The target is protein CcmA, a member of the bactofilin family from Desulfovibrionales.

Target sequence: MARDEINAFLGSGTDYQGKLNFQGAVRIDGNFNGEVESEGTLVVGREAKVEGVLRVGQLVLSGRVTGEVYAAEKAVLHKTANLQGNLVTPTLVVEEGAVLEGRVTMSSSSSSATETETEEIS

Starting minibinder sequence: NNHKSPPFILEFTKKDFDLLVNAESDEEVEAYFKRRLKAILKHAEENAEEGPEVIIDALRNPKVLRLLYEAVLEAREEKKAAKQQ

Co-folded model of the target and the binder:
């Protein structure tokens, strides 16, 4: 199968507007305004500012995102992350320090959850 | 750096969400979120001596819990309305 993880970088100091479609993993360290669509992983670095609509498999966020985020498998918000807007994902991992404002919707995207069974609540 | 403890991580899944939506009572849901809040605050208290930034960072997680709590409550209300026929 030709589906290898391909790392591409929008480095610090870049400023892009448009639509990004990719497979594998992409890291953004600059500024991006527009739409992102992928079944793979988007990594938003600590210095990055991303605005718009993100439809990805996984989001790994250390920088700033404003807008709508659909992370079909998982959203990970690291310590320096700032997400403002709407987040739709079946798995949310938030490190101490991360900022999430707006609305969260827990949505099932597929069967395999990323985690071992959790038994009882009480 | 003066980091001596691993950071607190809040994980919440669709499986957790569904269990809370289907919980027998609102009191069980409330107890769950109170336990999660207490854990966050306890972690902050135990690490307060590492510096004020540790406390400031820890106090951001209760807002995330509130968003999750509100989402569960909305889903529970929608489920009740759907069953009334």
């Amino acid at each position: 199968m030709a589906r290898d993880e391909i790392n591409a970088f929008l480095g610090s100091g870049t400023d892009y507007q448009g639509k990004l479609n990719f497979q594998g993993a992409v890291r953004i360290d600059g500024n991006f305004n527009g739409e992102v669509e992928s079944e793979g992983t988007l990594v938003v670095g600590r210095e990055a500012k991303v605005e718009g609509v993100l439809r990805v498999g996984q989001l790994v966020l250390s920088g700033r995102v404003t807008g709508e985020v659909y992370a079909a498998e998982k959203a990970v918000l690291h310590k320096t992350a700032n997400l403002q807007g709407n987040l739709v994902t079946p798995t949310l991992v938030v490190e101490e320090g991360a900022v999430l404002e707006g609305r969260v919707t827990m949505s099932s995207s597929s069967s395999s959850a990323t985690e071992t069974e959790t038994e009882e609540i009480s | 750096n003066n980091h001596k403890s691993p950071p607190f991580i809040l994980e919440f899944t669709k499986k957790d969400f569904d269990l809370l939506v289907n919980a027998e009572s609102d009191e069980e849901v409330e107890a769950y979120f109170k336990r999660r809040l207490k854990a966050i605050l306890k972690h902050a208290e135990e690490n307060a001596e590492e510096g004020p930034e540790v406390i400031i960072d820890a106090l951001r997680n209760p807002k995330v819990l509130r968003l999750l709590y509100e989402a569960v409550l909305e889903a529970r209300e929608e489920k009740k309305a759907a069953k009334q026929q």

All structures and binding outcomes described here come from computation rather than measurement.

The first design carries F8Y+L10A. Summary: a large predicted setback, so the starting sequence remains the working design. Originally, binder loop residue F8 hydrogen-bonds through its backbone to target E96 and rests against it, while strand residue L10 pairs with the backbone of target V94. The variant has no reliable binding pose. Alanine may support the strand poorly, or tyrosine's hydroxyl may be unwelcome, but the two effects cannot be separated.

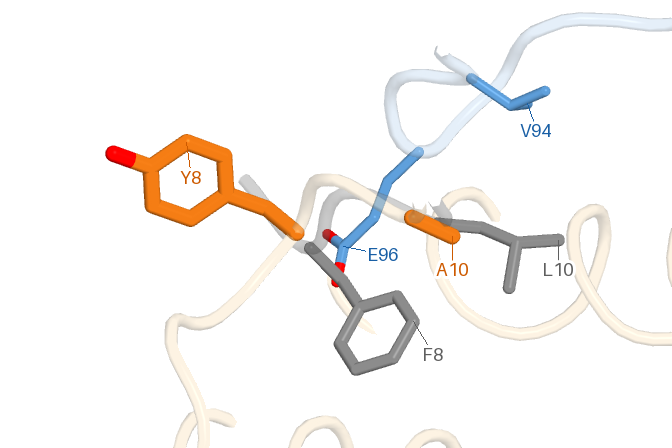
F8Y+L10A beside target V94 and E96, with old side chains in gray, new ones in orange and target residues in blue. In every panel, a dashed line is a polar contact in that particular model; a bond that most other predictions lack is treated as absent in the text.

With E11V+F17H+E27K+L59A, the binder is predicted to bind less readily, and the set is dropped. Binder E11 lies against target V93, and F17, in the first helix, against target M106; binder E27 and L59 make no lasting contact. The variant cannot be placed with confidence. A smaller, more polar histidine is plausibly a poor partner for methionine, though any of the four replacements could contribute.

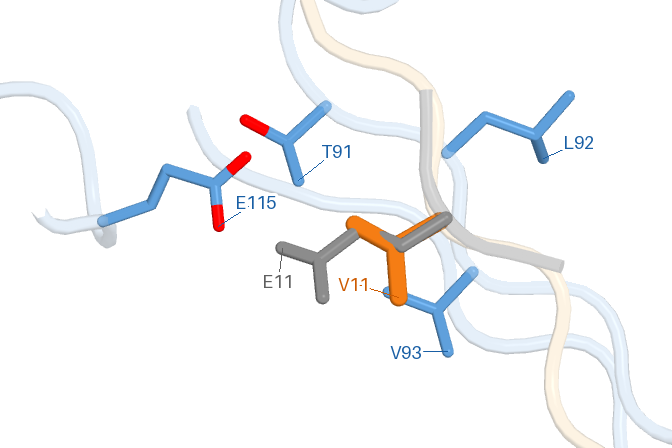
E11V near target T91, L92, V93 and E115, with the variant superimposed on the earlier pose.

The I9L+L19A+V54A+L68M design is expected to perform on par with the working design, which stays. Binder L9 fits more closely against target V93 and E95 than isoleucine does, and M68, in the third helix, reaches target M106 as well as V104. Binder position 19 stays clear of the target, and A54 loses a faint touch on target E96. Around that glutamate, binder H43 and N61 gain contacts while F8 loses a hydrogen bond. The rearrangement brings no evident net benefit.

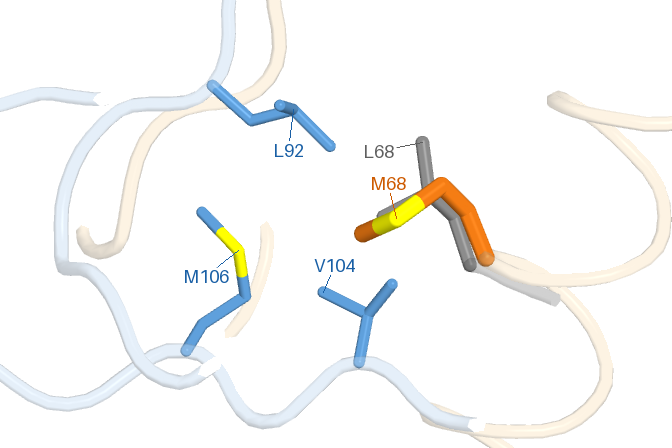
L68M with target L92, V104 and M106.

L10F alone is judged equivalent in predicted binding and is not retained. The backbone hydrogen bond to target V94 persists, and binder E11 now also meets target T91. Because position 10 binds through its main chain, it apparently accepts either bulky hydrophobic side chain.

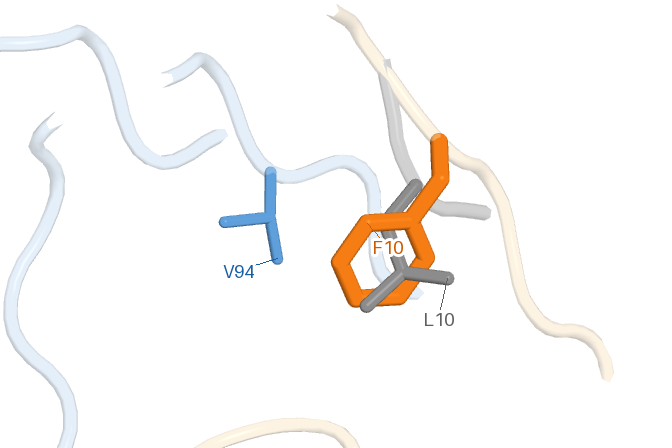
L10F beside target V94.

For F8Y+F17L+L20M+R60I, affinity is estimated to be far lower than that of the working design, which is kept. Three replacements alter contacts: binder F8 with target E96, F17 with target M106, and third-helix R60 with target G97. Binder L20 has no stable partner. No dependable pose emerges. F8Y has now appeared in two poorly performing designs, which makes it suspect without establishing it as the cause.

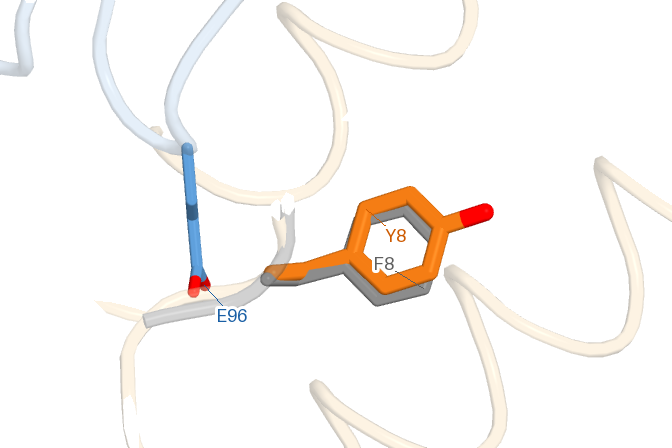
F8Y beside target E96.

T13M+E28V amounts to a neutral change in the prediction and is set aside. At the end of the binder strand, methionine only grazes target P90, T91 and M106, just as threonine does. Binder position 28, in the second helix, remains out of contact. Added hydrophobicity seems to offer little where it finds no surface to cover.

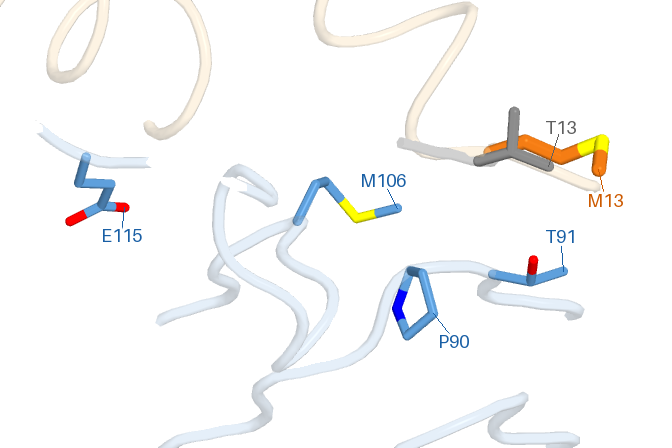
T13M near target P90, T91, M106 and E115.

With F8W, the binder is modelled to bind as before, so phenylalanine stays. Tryptophan preserves the backbone hydrogen bonds and the packing with target E96. The position evidently has room for a larger ring, so size alone is unlikely to explain the results with tyrosine.

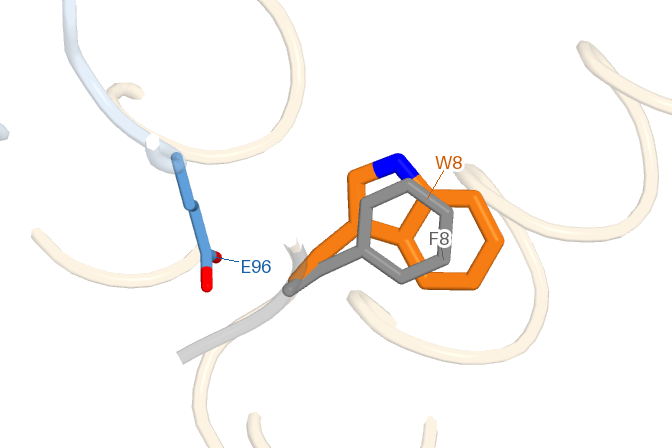
F8W beside target E96.

The I9Y design is predicted to match the working design and is not adopted. Where isoleucine merely brushes the target strand, tyrosine lies against target H78, V93 and E95 and hydrogen-bonds to H78 and E95. Binder H43 gains a hydrogen bond to target E96 as F8 loses one. The new polar contacts may only repay the cost of displacing water.

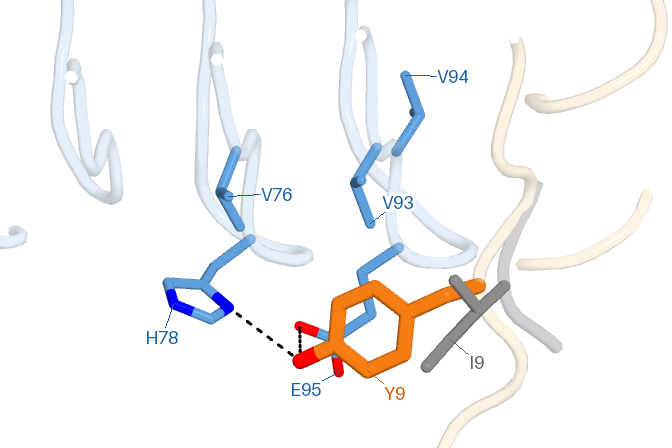
I9Y with target V76, H78, V93, V94 and E95.

K63R is judged better in predicted binding and becomes the working design. Lysine at this third-helix position scarcely reaches target E101, whereas arginine forms a salt bridge with it. Both are positive, so the gain probably comes from arginine's longer reach and its broad guanidinium group, which pairs well with a carboxylate.

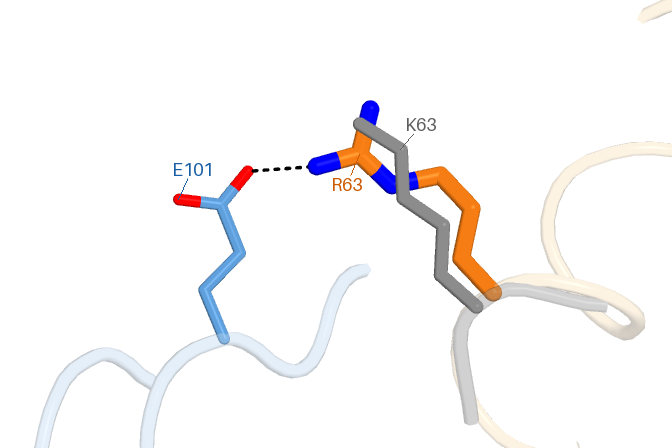
K63R beside target E101.

The estimated affinity of R36L+D57N+R60F+L67N is lower than that of the working design, and the set is discarded. Binder N57 loses aspartate's salt bridge to target K79 and its backbone bond to target G97. Binder F60 still meets target V99 but cannot supply arginine's hydrogen bond to the G97 backbone. Binder N67 trades leucine's packing on target L100, E101 and G102 for a hydrogen bond to the G102 backbone, and binder V64 loses touch with L100. Position 36 contacts nothing on the target. Together, these losses likely loosen the third helix's hold.

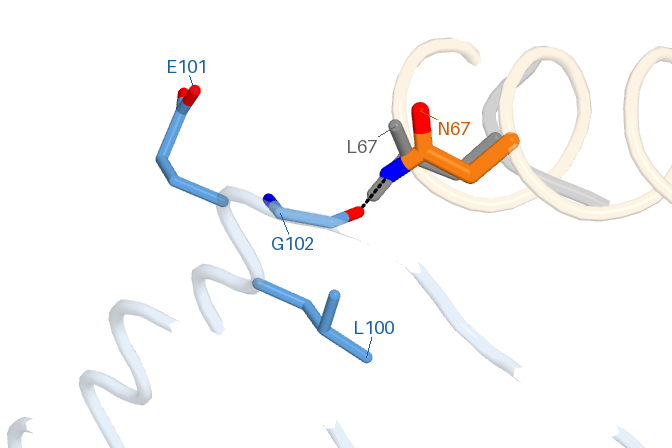
L67N with target L100, E101 and G102.

R36K on its own comes out as a neutral change in the prediction, leaving the working design as it is. Neither residue at this second-helix position engages the target, and the positive charge is conserved. A new contact between binder K14 and target S108 makes no discernible difference.

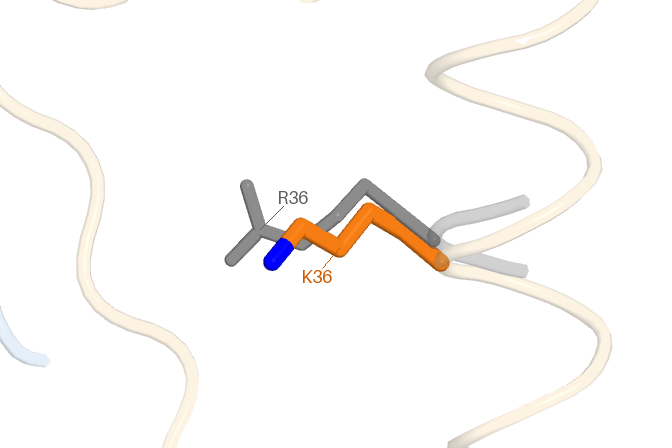
R36K, with no target residue near enough to be drawn.

With L19A+E46D+N61I+A71S, the binder is expected to bind more readily, and all four replacements enter the working design. Binder N61 touches target E96, while I61 also reaches V94, giving that valine a hydrophobic partner. Binder A71 hardly meets target V104, while the hydroxyl of S71 hydrogen-bonds to its backbone. Binder positions 19 and 46 remain off the interface. The two third-helix replacements offer the likeliest explanation, though neither is tested alone.

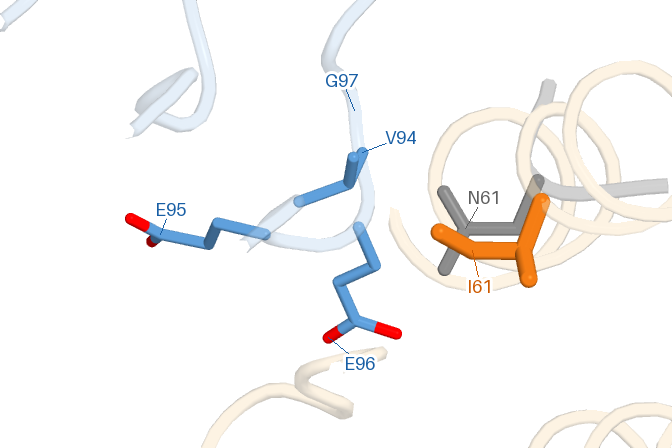
N61I with target V94, E95, E96 and G97.

The F8H+I9L+R63H+L67A design is predicted to perform far worse than the working design and is rejected. It alters the binder's ring beside target E96 and the lightly contacting residue 9, removes the arginine paired with target E101, and shortens the leucine covering target L100 and E101. No trustworthy pose results. Histidine is shorter than arginine and mostly uncharged, and alanine covers little surface, so weakened third-helix contacts are one plausible cause.

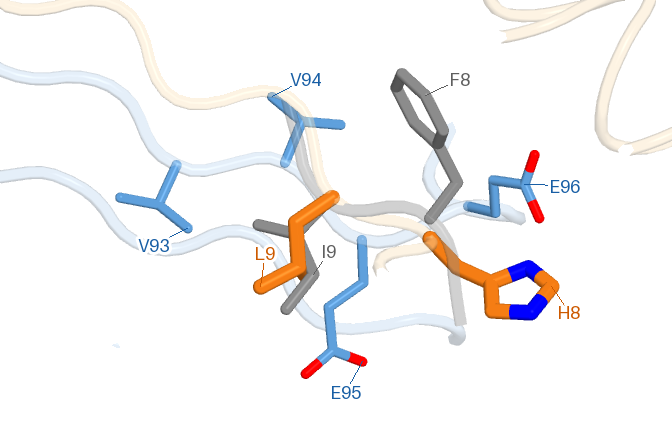
F8H+I9L with target V93, V94, E95 and E96.

R36K+E78A is judged better in predicted binding, and both replacements join the working design. Neither binder position has a steady target partner before or after, so the contacts do not explain the gain. The earlier neutral result for R36K hints at a role for E78A, perhaps through helix stability or overall charge, but that comparison used a different background.

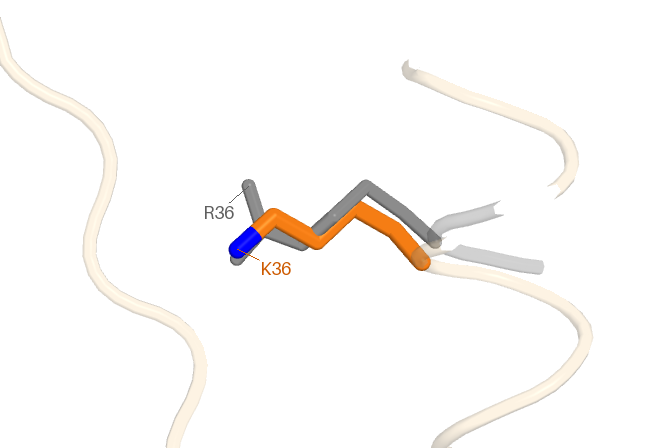
R36K, shown without target residues because none lies close enough.

For F12Y+K14L+A58W+R60K, estimated affinity is far below that of the working design, which stands. Binder Y12 keeps its backbone bond to target L92 and its contact with M106. Binder L14 retains lysine's contacts with target P90 and S107 and adds M106 and S108. Binder W58 presses against target E96 and hydrogen-bonds to it, where alanine barely reaches. However, binder K60 loses arginine's hydrogen bond to target G97, binder P7 leaves target E95 and E96, and binder H43 loses its bond to E96. The bulky tryptophan may displace these neighbors, costing more than it adds.

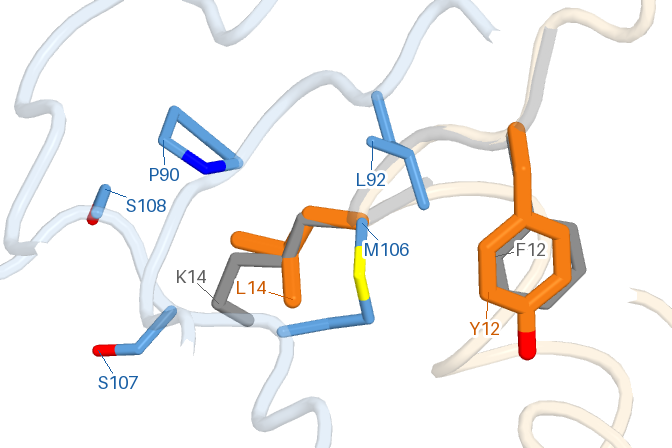
K14L+F12Y with target P90, L92, M106, S107 and S108.

P7A+V64L+L68M+E74R is a large predicted setback and is not carried forward. Binder E74 forms a salt bridge with target R103, whereas R74 puts two positive charges side by side. Binder A7 keeps proline's contact with target E96 but loses E95. Binder L64 still meets target V94 and L100, but binder I61 loses V94, and M68 leaves target V104 and only skims L92. Charge repulsion and disturbed packing probably combine here; L68M was tolerated in an earlier set.

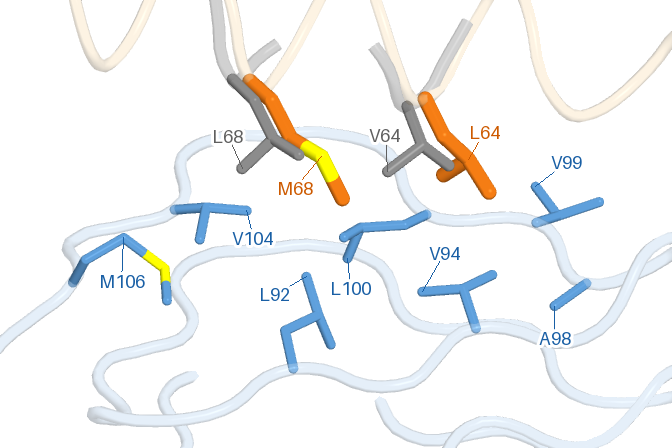
V64L+L68M with target L92, V94, A98, V99, L100, V104 and M106.

The best design overall carries L19A+R36K+E46D+N61I+K63R+A71S+E78A. It is predicted to bind far better than the starting design, with a confidently modelled interface.

Final sequence: NNHKSPPFILEFTKKDFDALVNAESDEEVEAYFKRKLKAILKHAEDNAEEGPEVIIDALRIPRVLRLLYESVLEAREAKKAAKQQ

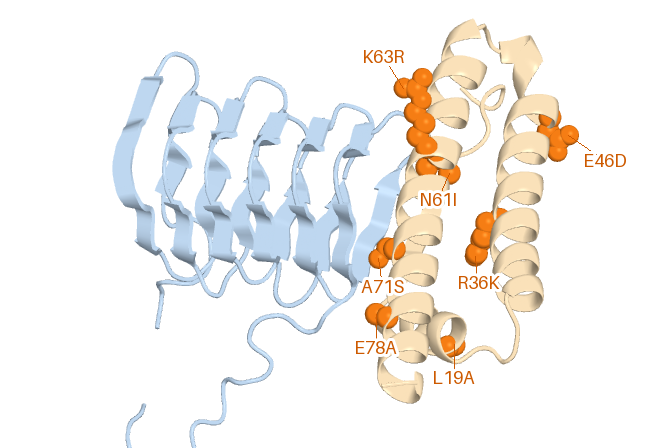
The final complex, with the target in pale blue, the binder in pale orange and side chains that differ from the start as orange spheres.

Against this target, the predictions favor a binder that pairs a strand with the target backbone and lays a helix alongside. Binder positions 8, 10, 12 and 14 hydrogen-bond through the main chain to target E96, V94, L92 and P90. Phenylalanine or tryptophan suits position 8, and leucine or phenylalanine suits position 10. Binder F12 and F17 cover target M106, while P7 and H43 flank target E96.

Along the third helix, the favored designs place hydrophobic I61, V64, L67 and L68 over target V94, L100 and V104. Binder R60 and the small, polar S71 donate hydrogen bonds to the backbone at target G97 and V104. Acidic binder residues at 57 and 74 complement target K79 and R103. Arginine is preferred to lysine at binder position 63, near target E101, although its salt bridge is not among the final model's steady contacts.

The predictions argue against a positive charge facing target R103, bulk at binder position 58, and small or polar residues at position 67, though each caution rests on combined replacements. Extra contacts at binder position 9 bring no predicted gain, and preserving the existing strand pairing, hydrophobic packing and charge pairs appears to matter more.